# A nanobody on the helical face of a Prochlorococcus annexin

The surface covered by this binder was a mostly helical patch on an annexin from Prochlorococcus, where lysines and acidic residues lay among leucines and aromatic rings. Such a surface offers both nonpolar packing and partners for hydrogen bonds and salt bridges.

The target sequence, which may be one domain of the protein: MKEMHNENNIMTSSAKKYNHYQNSSNKYSEFDKRKLRGKMNNLFNGSAEDKLKALNLAEELADKSTLPILRRGLKDMDPEIVELSASLIGKFK

The starting design, a nanobody (VHH) of 126 residues: EVQLVESGGGLVQPGGSLRLSCAASGRTSSIKSMAWFRQAPGQEREFVAGILIWVDITLYADSVRGRFTNSRDNSKNTLYLQMNSLRAEDTAVYYCAAGLRPTLLIIFLKDGVDYWGQGTLVTVSS

This is the structural model for those sequences.
């Protein structure tokens, strides 16, 4: 079912132009997404403040490719990071 | 209040180089992002390169990656765009932009930019 998420079909709907989550994929190259994800992983090695910055980036990028980073956040010792990561994962469902 | 003043535009041959500067003044400590946009006649203003200061990352439009380098000096008040291997399609008015919010949206013209410079013209012509 889910491979399943046919990004092409989602990206062509007219509602996607006004949906922040849908439009972010159209605005960023795959190169930029990789760079942003690399930065998010690096921030997760840092302080709680750095981890919150990473989650902010993941929220604004709004791309399913951030799911591994968000799942890393579910395993964090800080309950705030865990709770926010779970919330962001839920937005993809 | 933030003021942005661009300089360094001019006429250059294809394959040449040019360095743009953007001097920021006023409440510059509030700046979270700085970027270059460009606008060719009859076209919409488009993102060229940006520095997200709040997370220390630089992003480029695909059309300029590898040819243009965006950087800031030690003062953090001046943004530079080194443009190499220039092509005719790089001809445009180049605008400096600043955003006060910690957001990726600086690459969306209306959502991330709080202040604009006046623009500097770059013409690439044989």
């Amino acid at each position: 079912m889910k491979e399943m998420h046919n990004e092409n079909n989602i990206m062509t709907s007219s509602a996607k132009k006004y949906n922040h989550y849908q439009n972010s994929s159209n605005k960023y190259s795959e190169f930029d997404k990789r760079k942003l994800r690399g930065k998010m992983n690096n921030l997760f090695n840092g302080s709680a403040e750095d981890k919150l910055k990473a989650l902010n980036l993941a929220e604004e990028l709004a791309d399913k490719s951030t799911l591994p980073i968000l799942r890393r956040g579910l395993k964090d010792m800080d309950p705030e990071i865990v709770e926010l990561s779970a919330s962001l994962i839920g937005k993809f469902k | 209040e933030v003021q942005l003043v661009e300089s360094g535009g001019g006429l250059v041959q294809p394959g040449g180089s040019l360095r743009l500067s953007c001097a920021a003044s006023g409440r510059t400590s509030s700046i979270k992002s700085m970027a270059w946009f460009r606008q060719a006649p009859g076209q919409e203003r488009e993102f060229v390169a940006g520095i997200l200061i709040w997370v220390d990352i630089t992003l480029y439009a695909d059309s300029v990656r590898g040819r243009f380098t965006n950087s800031r000096d030690n003062s953090k008040n001046t943004l530079y765009l080194q443009m190499n291997s220039l092509r005719a399609e790089d001809t445009a008015v180049y605008y400096c932009a600043a955003g006060l919010r910690p957001t990726l949206l600086i690459i969306f013209l209306k959502d991330g930019v709080d202040y604009w410079g006046q623009g500097t013209l770059v013409t690439v012509s044989s």

All structures and binding outcomes here came from computational prediction, and none was measured. Residues are numbered sequentially along each chain, not by an antibody scheme.

Two binder loops, CDR2 and CDR3, made most of the starting interface. In CDR2, the backbones of W54, V55 and T58 hydrogen-bonded to target K53, K39 and K35, respectively. In CDR3, L104 lay among target Y28, L36, L57, E60 and L61. From the framework, R65 rested against target F31 and formed a salt bridge with target D32.

Each candidate was made from the best design so far, called the reference, and compared with it. Mutations were carried forward only when a candidate became the new reference.

## CDR3 beside target E60

The first candidate changed T to R at position 103 and ranked about the same as the reference. The binder's threonine had hydrogen-bonded to target E60, whereas arginine lay against that glutamate and formed a salt bridge. Elsewhere, binder I107 lost contact with target Y28. An ion pair must repay the cost of displacing water and fixing a flexible side chain, which may be why it brought no net gain.

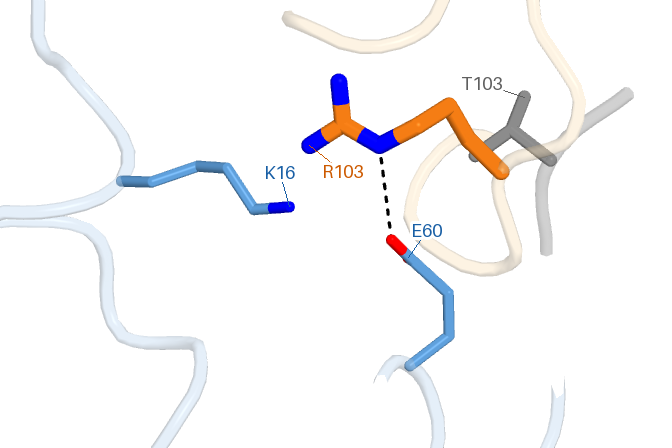
T to R at binder position 103, with the old side chain in gray, the new one in orange, and target K16 and E60 in blue. Only one of the repeated predictions is pictured each time, with dashes for its possible hydrogen bonds; the text goes by what most predictions agree on, which may be fewer bonds.

Changing T to N at position 103 left the ranking essentially unchanged. Asparagine only grazed target E60, and binder I107 again came away from target Y28. Since the hydrogen bond disappeared at no clear cost, it was probably a minor contributor in the starting design.

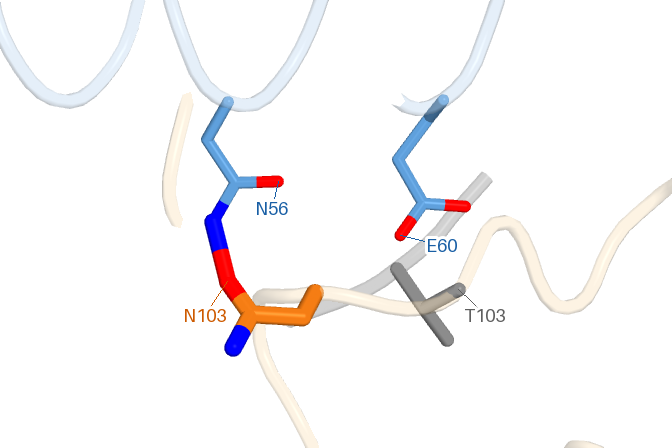
T to N at binder position 103, beside target N56 and E60.

## The nonpolar side chains of CDR2 and CDR3

A candidate combining W to S at position 54 with L to K at position 59 ranked far worse. In the reference, these CDR2 side chains rested against target L57 and D32, respectively. The variant could not be placed reliably on the target, so its contacts were unknown. Losing the broad tryptophan ring was a plausible cause, but the two mutations were not tested separately.

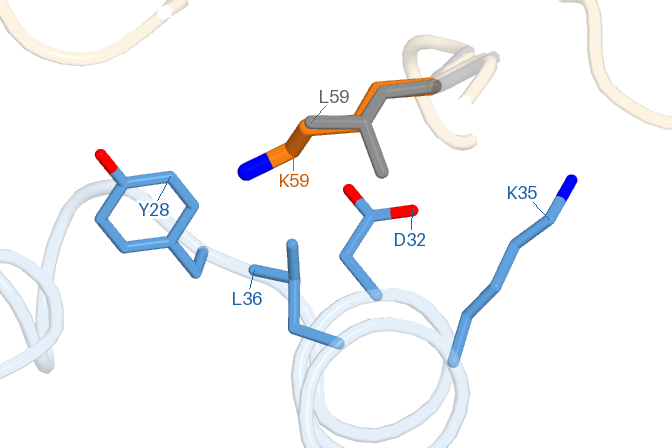
L to K at binder position 59, overlaid on the reference pose, with target Y28, D32, K35 and L36.

With F to L at position 108, in CDR3, the design ranked about level with the reference. Both side chains lay against target K27. Lysine has a hydrocarbon stalk beneath its charged tip, and a leucine apparently served as well against it as an aromatic ring.

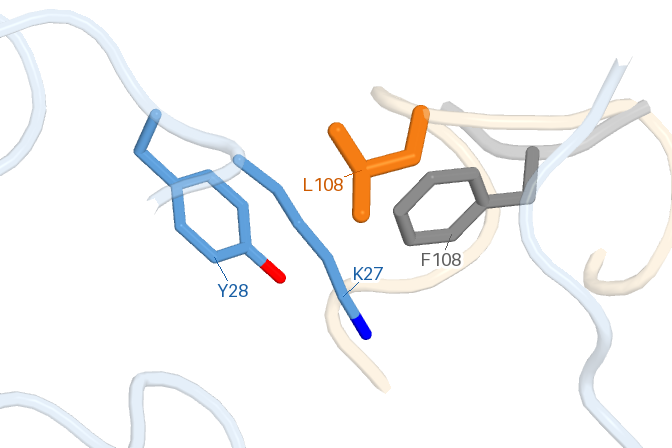
F to L at binder position 108, with the old binder overlaid on the new pose beside target K27 and Y28.

The mutation V to L at position 55, in CDR2, ranked worse. Valine had touched target K53 and L57. Leucine kept the backbone hydrogen bond to target K39 and the contact with L57, but leaned on K39 in place of K53. The longer side chain may have fitted this spot less well, even though it offered more nonpolar surface.

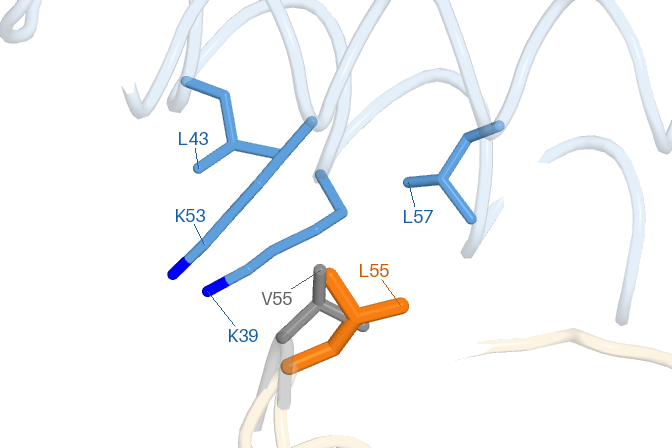
V to L at binder position 55, among target K39, L43, K53 and L57.

Pairing V to F at position 55 with F to E at position 108 gave a candidate that ranked far worse. No dependable binding arrangement emerged, leaving unknown what became of the valine's contacts with target K53 and L57, or the original phenylalanine's with target K27. A ring at 55 might have crowded CDR2, while glutamate at 108 gave up nonpolar surface. Either could have contributed.

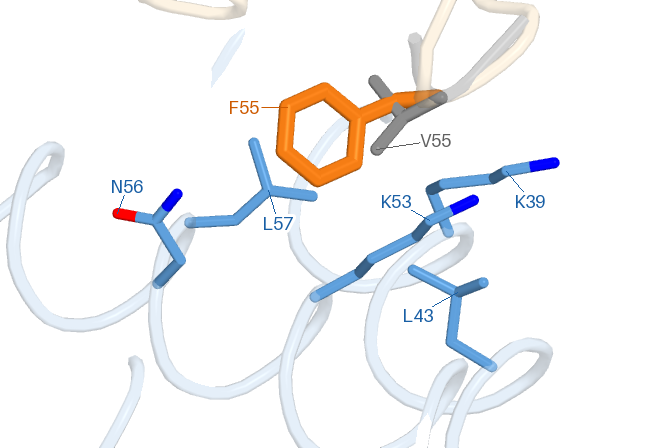
V to F at binder position 55, overlaid on the reference pose, with target K39, L43, K53, N56 and L57.

Two CDR3 mutations, L to Y at position 104 and F to A at position 108, together ranked worse. Tyrosine retained the backbone hydrogen bond to target E60 and most of leucine's neighbors, but lost target L57. Alanine at 108 touched target Y28 instead of K27, and binder I107 left Y28. Meanwhile, binder L109 reached target S24 and K27, and binder D111 hydrogen-bonded to target H20. These added contacts suggested a rearranged loop, although the decline could not be assigned to either mutation.

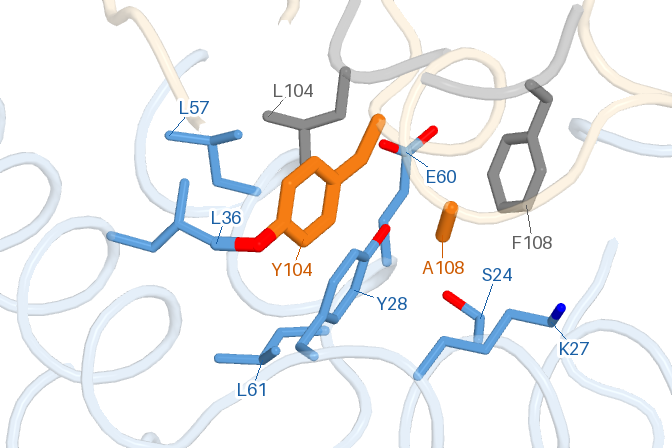
L to Y at binder position 104 and F to A at position 108, with target S24, K27, Y28, L36, L57, E60 and L61.

The next candidate carried V to S at position 55 and P to L at position 102, and it ranked far worse. Its position on the target was too uncertain to read contacts from. Serine put a polar group where valine had met target K53 and L57. The CDR3 proline had only brushed target N56 and E60, but proline restricts the backbone and may have helped shape the loop. Lost packing and a looser loop were both possible explanations.

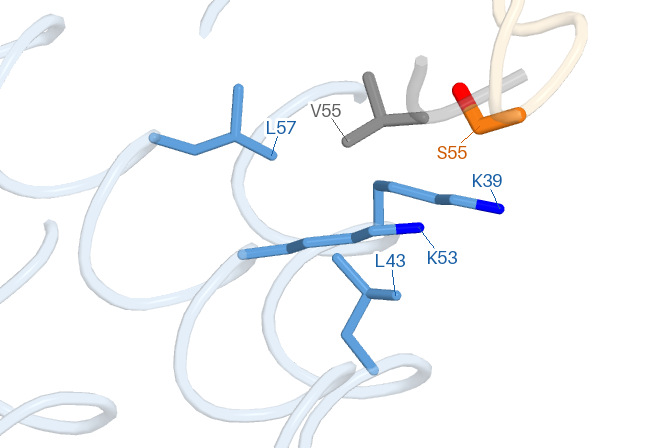
V to S at binder position 55, overlaid on the reference pose, with target K39, L43, K53 and L57.

When V to A at position 55 accompanied L to Y at position 104, the design ranked far worse. The binder shifted on the target. Alanine scarcely reached target K39, and tyrosine kept only target E60 from the leucine's former surroundings. Both positions lost their backbone hydrogen bonds, and binder T103, I107 and F108 also lost contacts. New ones, from binder W54 to target L43, binder R65 to target S29 and binder L105 to target Y28, evidently did not compensate. Altering a packed residue in each loop may have left neither able to hold the original pose.

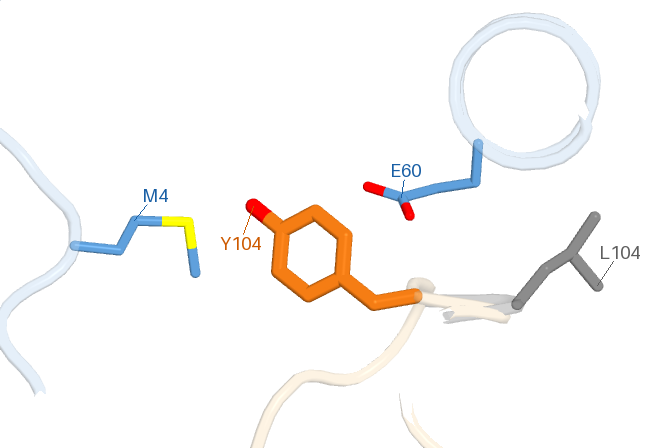
L to Y at binder position 104, with the old binder overlaid on the new pose and target M4 and E60 shown.

The mutation L to I at position 104 ranked better, and this candidate became the reference. Isoleucine gave up target L57 but stayed against target Y28, L36, E60 and L61, with its backbone hydrogen bond to E60 intact. Around it, the backbone of binder P102 gained a hydrogen bond to target N56, binder L105 met target Y21, and binder D111 hydrogen-bonded to target H20. Isoleucine matches leucine in size but branches closer to the backbone, so the gain may have come from how it seated the rest of CDR3.

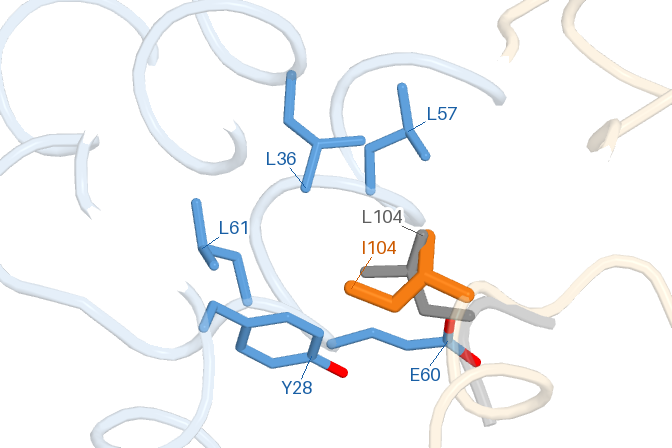
L to I at binder position 104, among target Y28, L36, L57, E60 and L61.

## CDR3 at the edge of the interface

On this new reference, L to E at position 109 ranked worse. Neither side chain touched the target consistently, so direct contacts did not explain the result. However, the hydrogen bonds from binder P102 to target N56 and from binder D111 to target H20 disappeared. Introducing a charge here may have disturbed the loop's conformation.

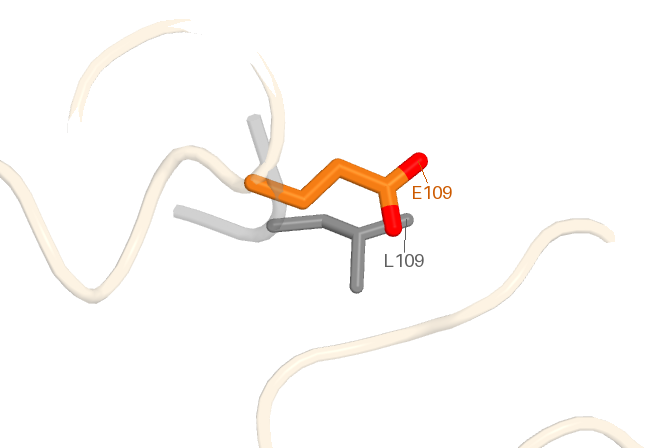
L to E at binder position 109, with no target residue near enough to be drawn.

## The loops facing target K35, K39 and E60

A candidate with I to V at position 57 and T to S at position 103 ranked better, and both mutations joined I104 in the reference. In CDR2, isoleucine had touched target K35 and K39, while valine touched only K39. In CDR3, serine preserved threonine's hydrogen bond to target E60. Each side chain became shorter by a carbon, perhaps easing the fit, but no new contact accounted for the gain and neither mutation could be credited alone.

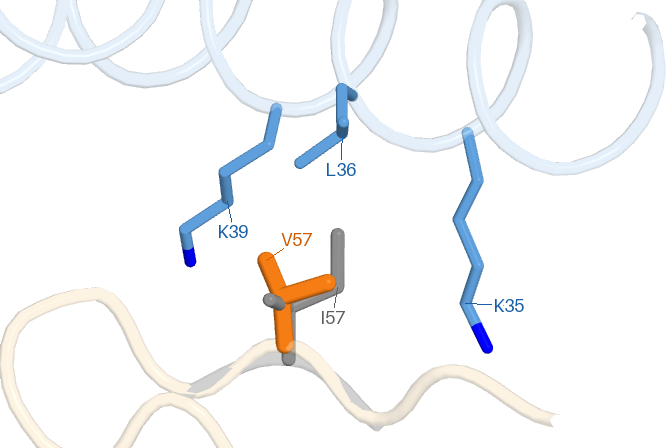
I to V at binder position 57, beside target K35, L36 and K39.

Combining V to I at position 57 with L to A at position 105 ranked far worse. The restored isoleucine spread across target K35, L36 and K39, where valine had met only K39. Alanine at 105 lost the leucine's contact with target Y21 and merely skimmed target E60, while binder D111 lost its hydrogen bond to target H20. Broader contact in CDR2 was thus no guarantee of a better design.

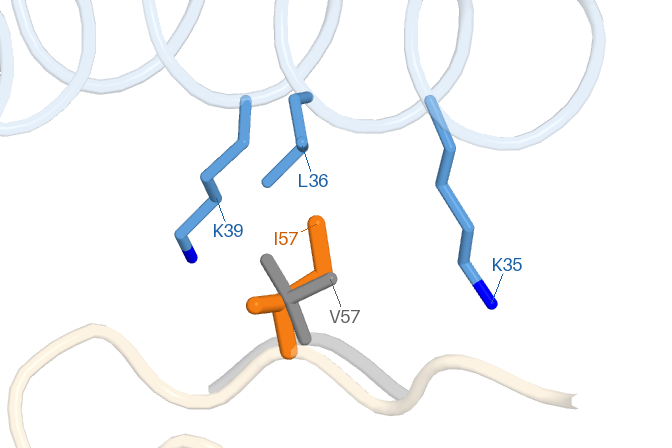
V to I at binder position 57, beside target K35, L36 and K39.

With T to L at position 58 and S to R at position 103, the candidate ranked far worse. Position 58 kept its backbone hydrogen bond to target K35, and arginine exchanged serine's hydrogen bond for a salt bridge with target E60. Farther away, binder L105 parted from target Y21 and binder D111 from target H20. Arginine at 103 had been neutral in the starting design, so the cost may have come from the leucine at 58, from arginine suiting the altered CDR3 less well, or from both.

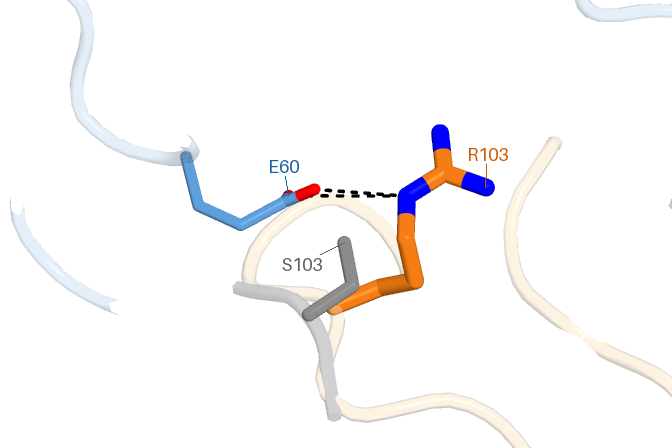
S to R at binder position 103, with the old binder overlaid on the new pose beside target E60.

## Around target H20, Y21 and D32

The mutation L to E at position 109, now made alongside V57 and S103, ranked worse. Once more, neither residue had a stable target partner. The backbone of binder I104 gained a hydrogen bond to target Y28, but binder L105 lost target Y21. In both backgrounds, glutamate here cost contacts elsewhere in CDR3, supporting an indirect structural role for the leucine.

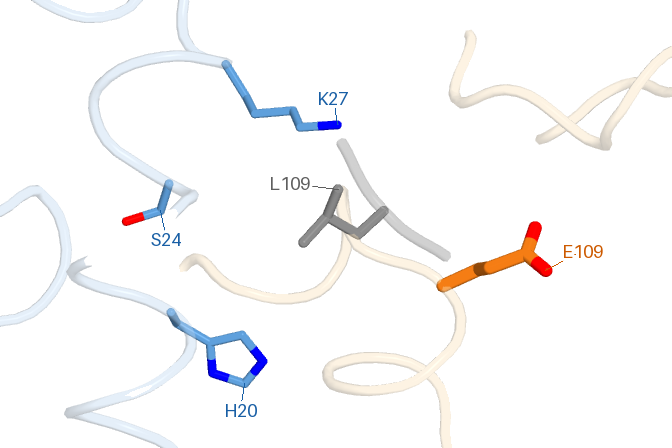
L to E at binder position 109, with target H20, S24 and K27.

Together, L to G at position 59 and L to A at position 105 ranked far worse. The leucines had rested against target D32 and Y21, respectively, and without them the prediction settled on no trustworthy complex. Both loops lost nonpolar surface, and glycine may also have made CDR2 more flexible.

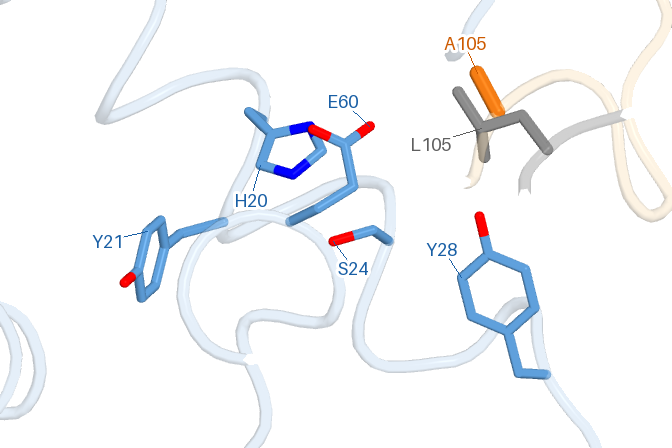
L to A at binder position 105, with target H20, Y21, S24, Y28 and E60.

Made alone, L to A at position 105 ranked worse. Contact with target Y21 gave way to a glancing approach to target E60, and binder D111 no longer hydrogen-bonded to target H20. Alanine was probably too short to reach the tyrosine ring. The decline was smaller than in either double mutant containing it, suggesting that isoleucine at 57 and glycine at 59 each added a cost, at least alongside A105.

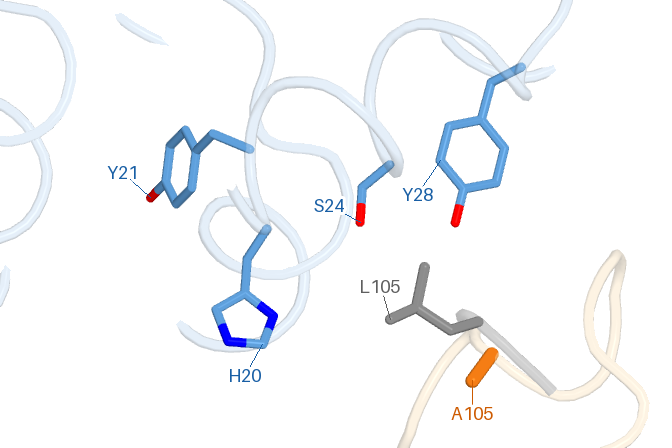
L to A at binder position 105, with target H20, Y21, S24 and Y28.

## The interface as a whole

The best design carried I to V at position 57, T to S at position 103 and L to I at position 104. It ranked better than the start, and its interface was predicted with moderate confidence.

Its sequence was: EVQLVESGGGLVQPGGSLRLSCAASGRTSSIKSMAWFRQAPGQEREFVAGILIWVDVTLYADSVRGRFTNSRDNSKNTLYLQMNSLRAEDTAVYYCAAGLRPSILIIFLKDGVDYWGQGTLVTVSS

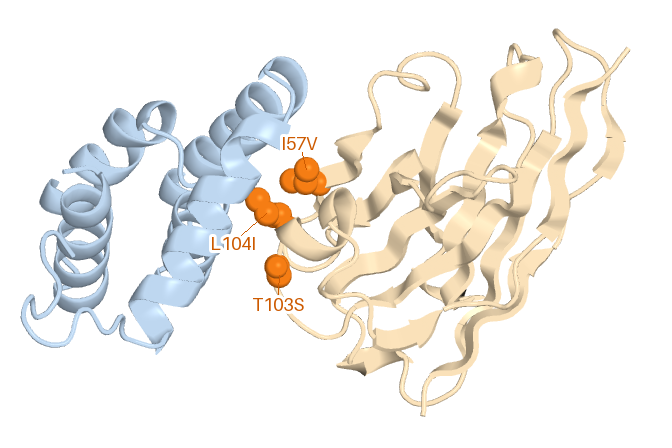
The final complex, with the target in pale blue, the binder in pale orange and the side chains that differ from the start as orange spheres.

Against this target, the predictions favored a CDR2 whose backbone hydrogen-bonded to target K35, K39 and K53, supported by nonpolar side chains. Binder W54 lay against target K53, N56 and L57, compact valines occupied positions 55 and 57, and binder L59 met target D32 beside the salt bridge from framework R65. Of these binder positions, only 55 was tested alone.

In CDR3, they favored isoleucine at 104 against target Y28, L36, E60 and L61, and leucine at 105 against target Y21. Leucine was also preferred to glutamate at 109, despite lacking a steady contact. A small hydroxyl side chain at 103 sufficed beside target E60, and position 108 accepted phenylalanine or leucine in the starting design. The hydrogen bond from binder D111 to target H20 accompanied the better designs but did not ensure a good ranking.

The predictions argued against lengthening V55 to leucine, shortening L105 to alanine or placing an acidic residue at 109, and they showed no reward for a salt bridge from 103. Combinations that otherwise replaced V55, put tyrosine at 104, or removed W54, T58 or L59 also fared poorly. Overall, they favored modest changes in side-chain shape that kept both loops seated on the target.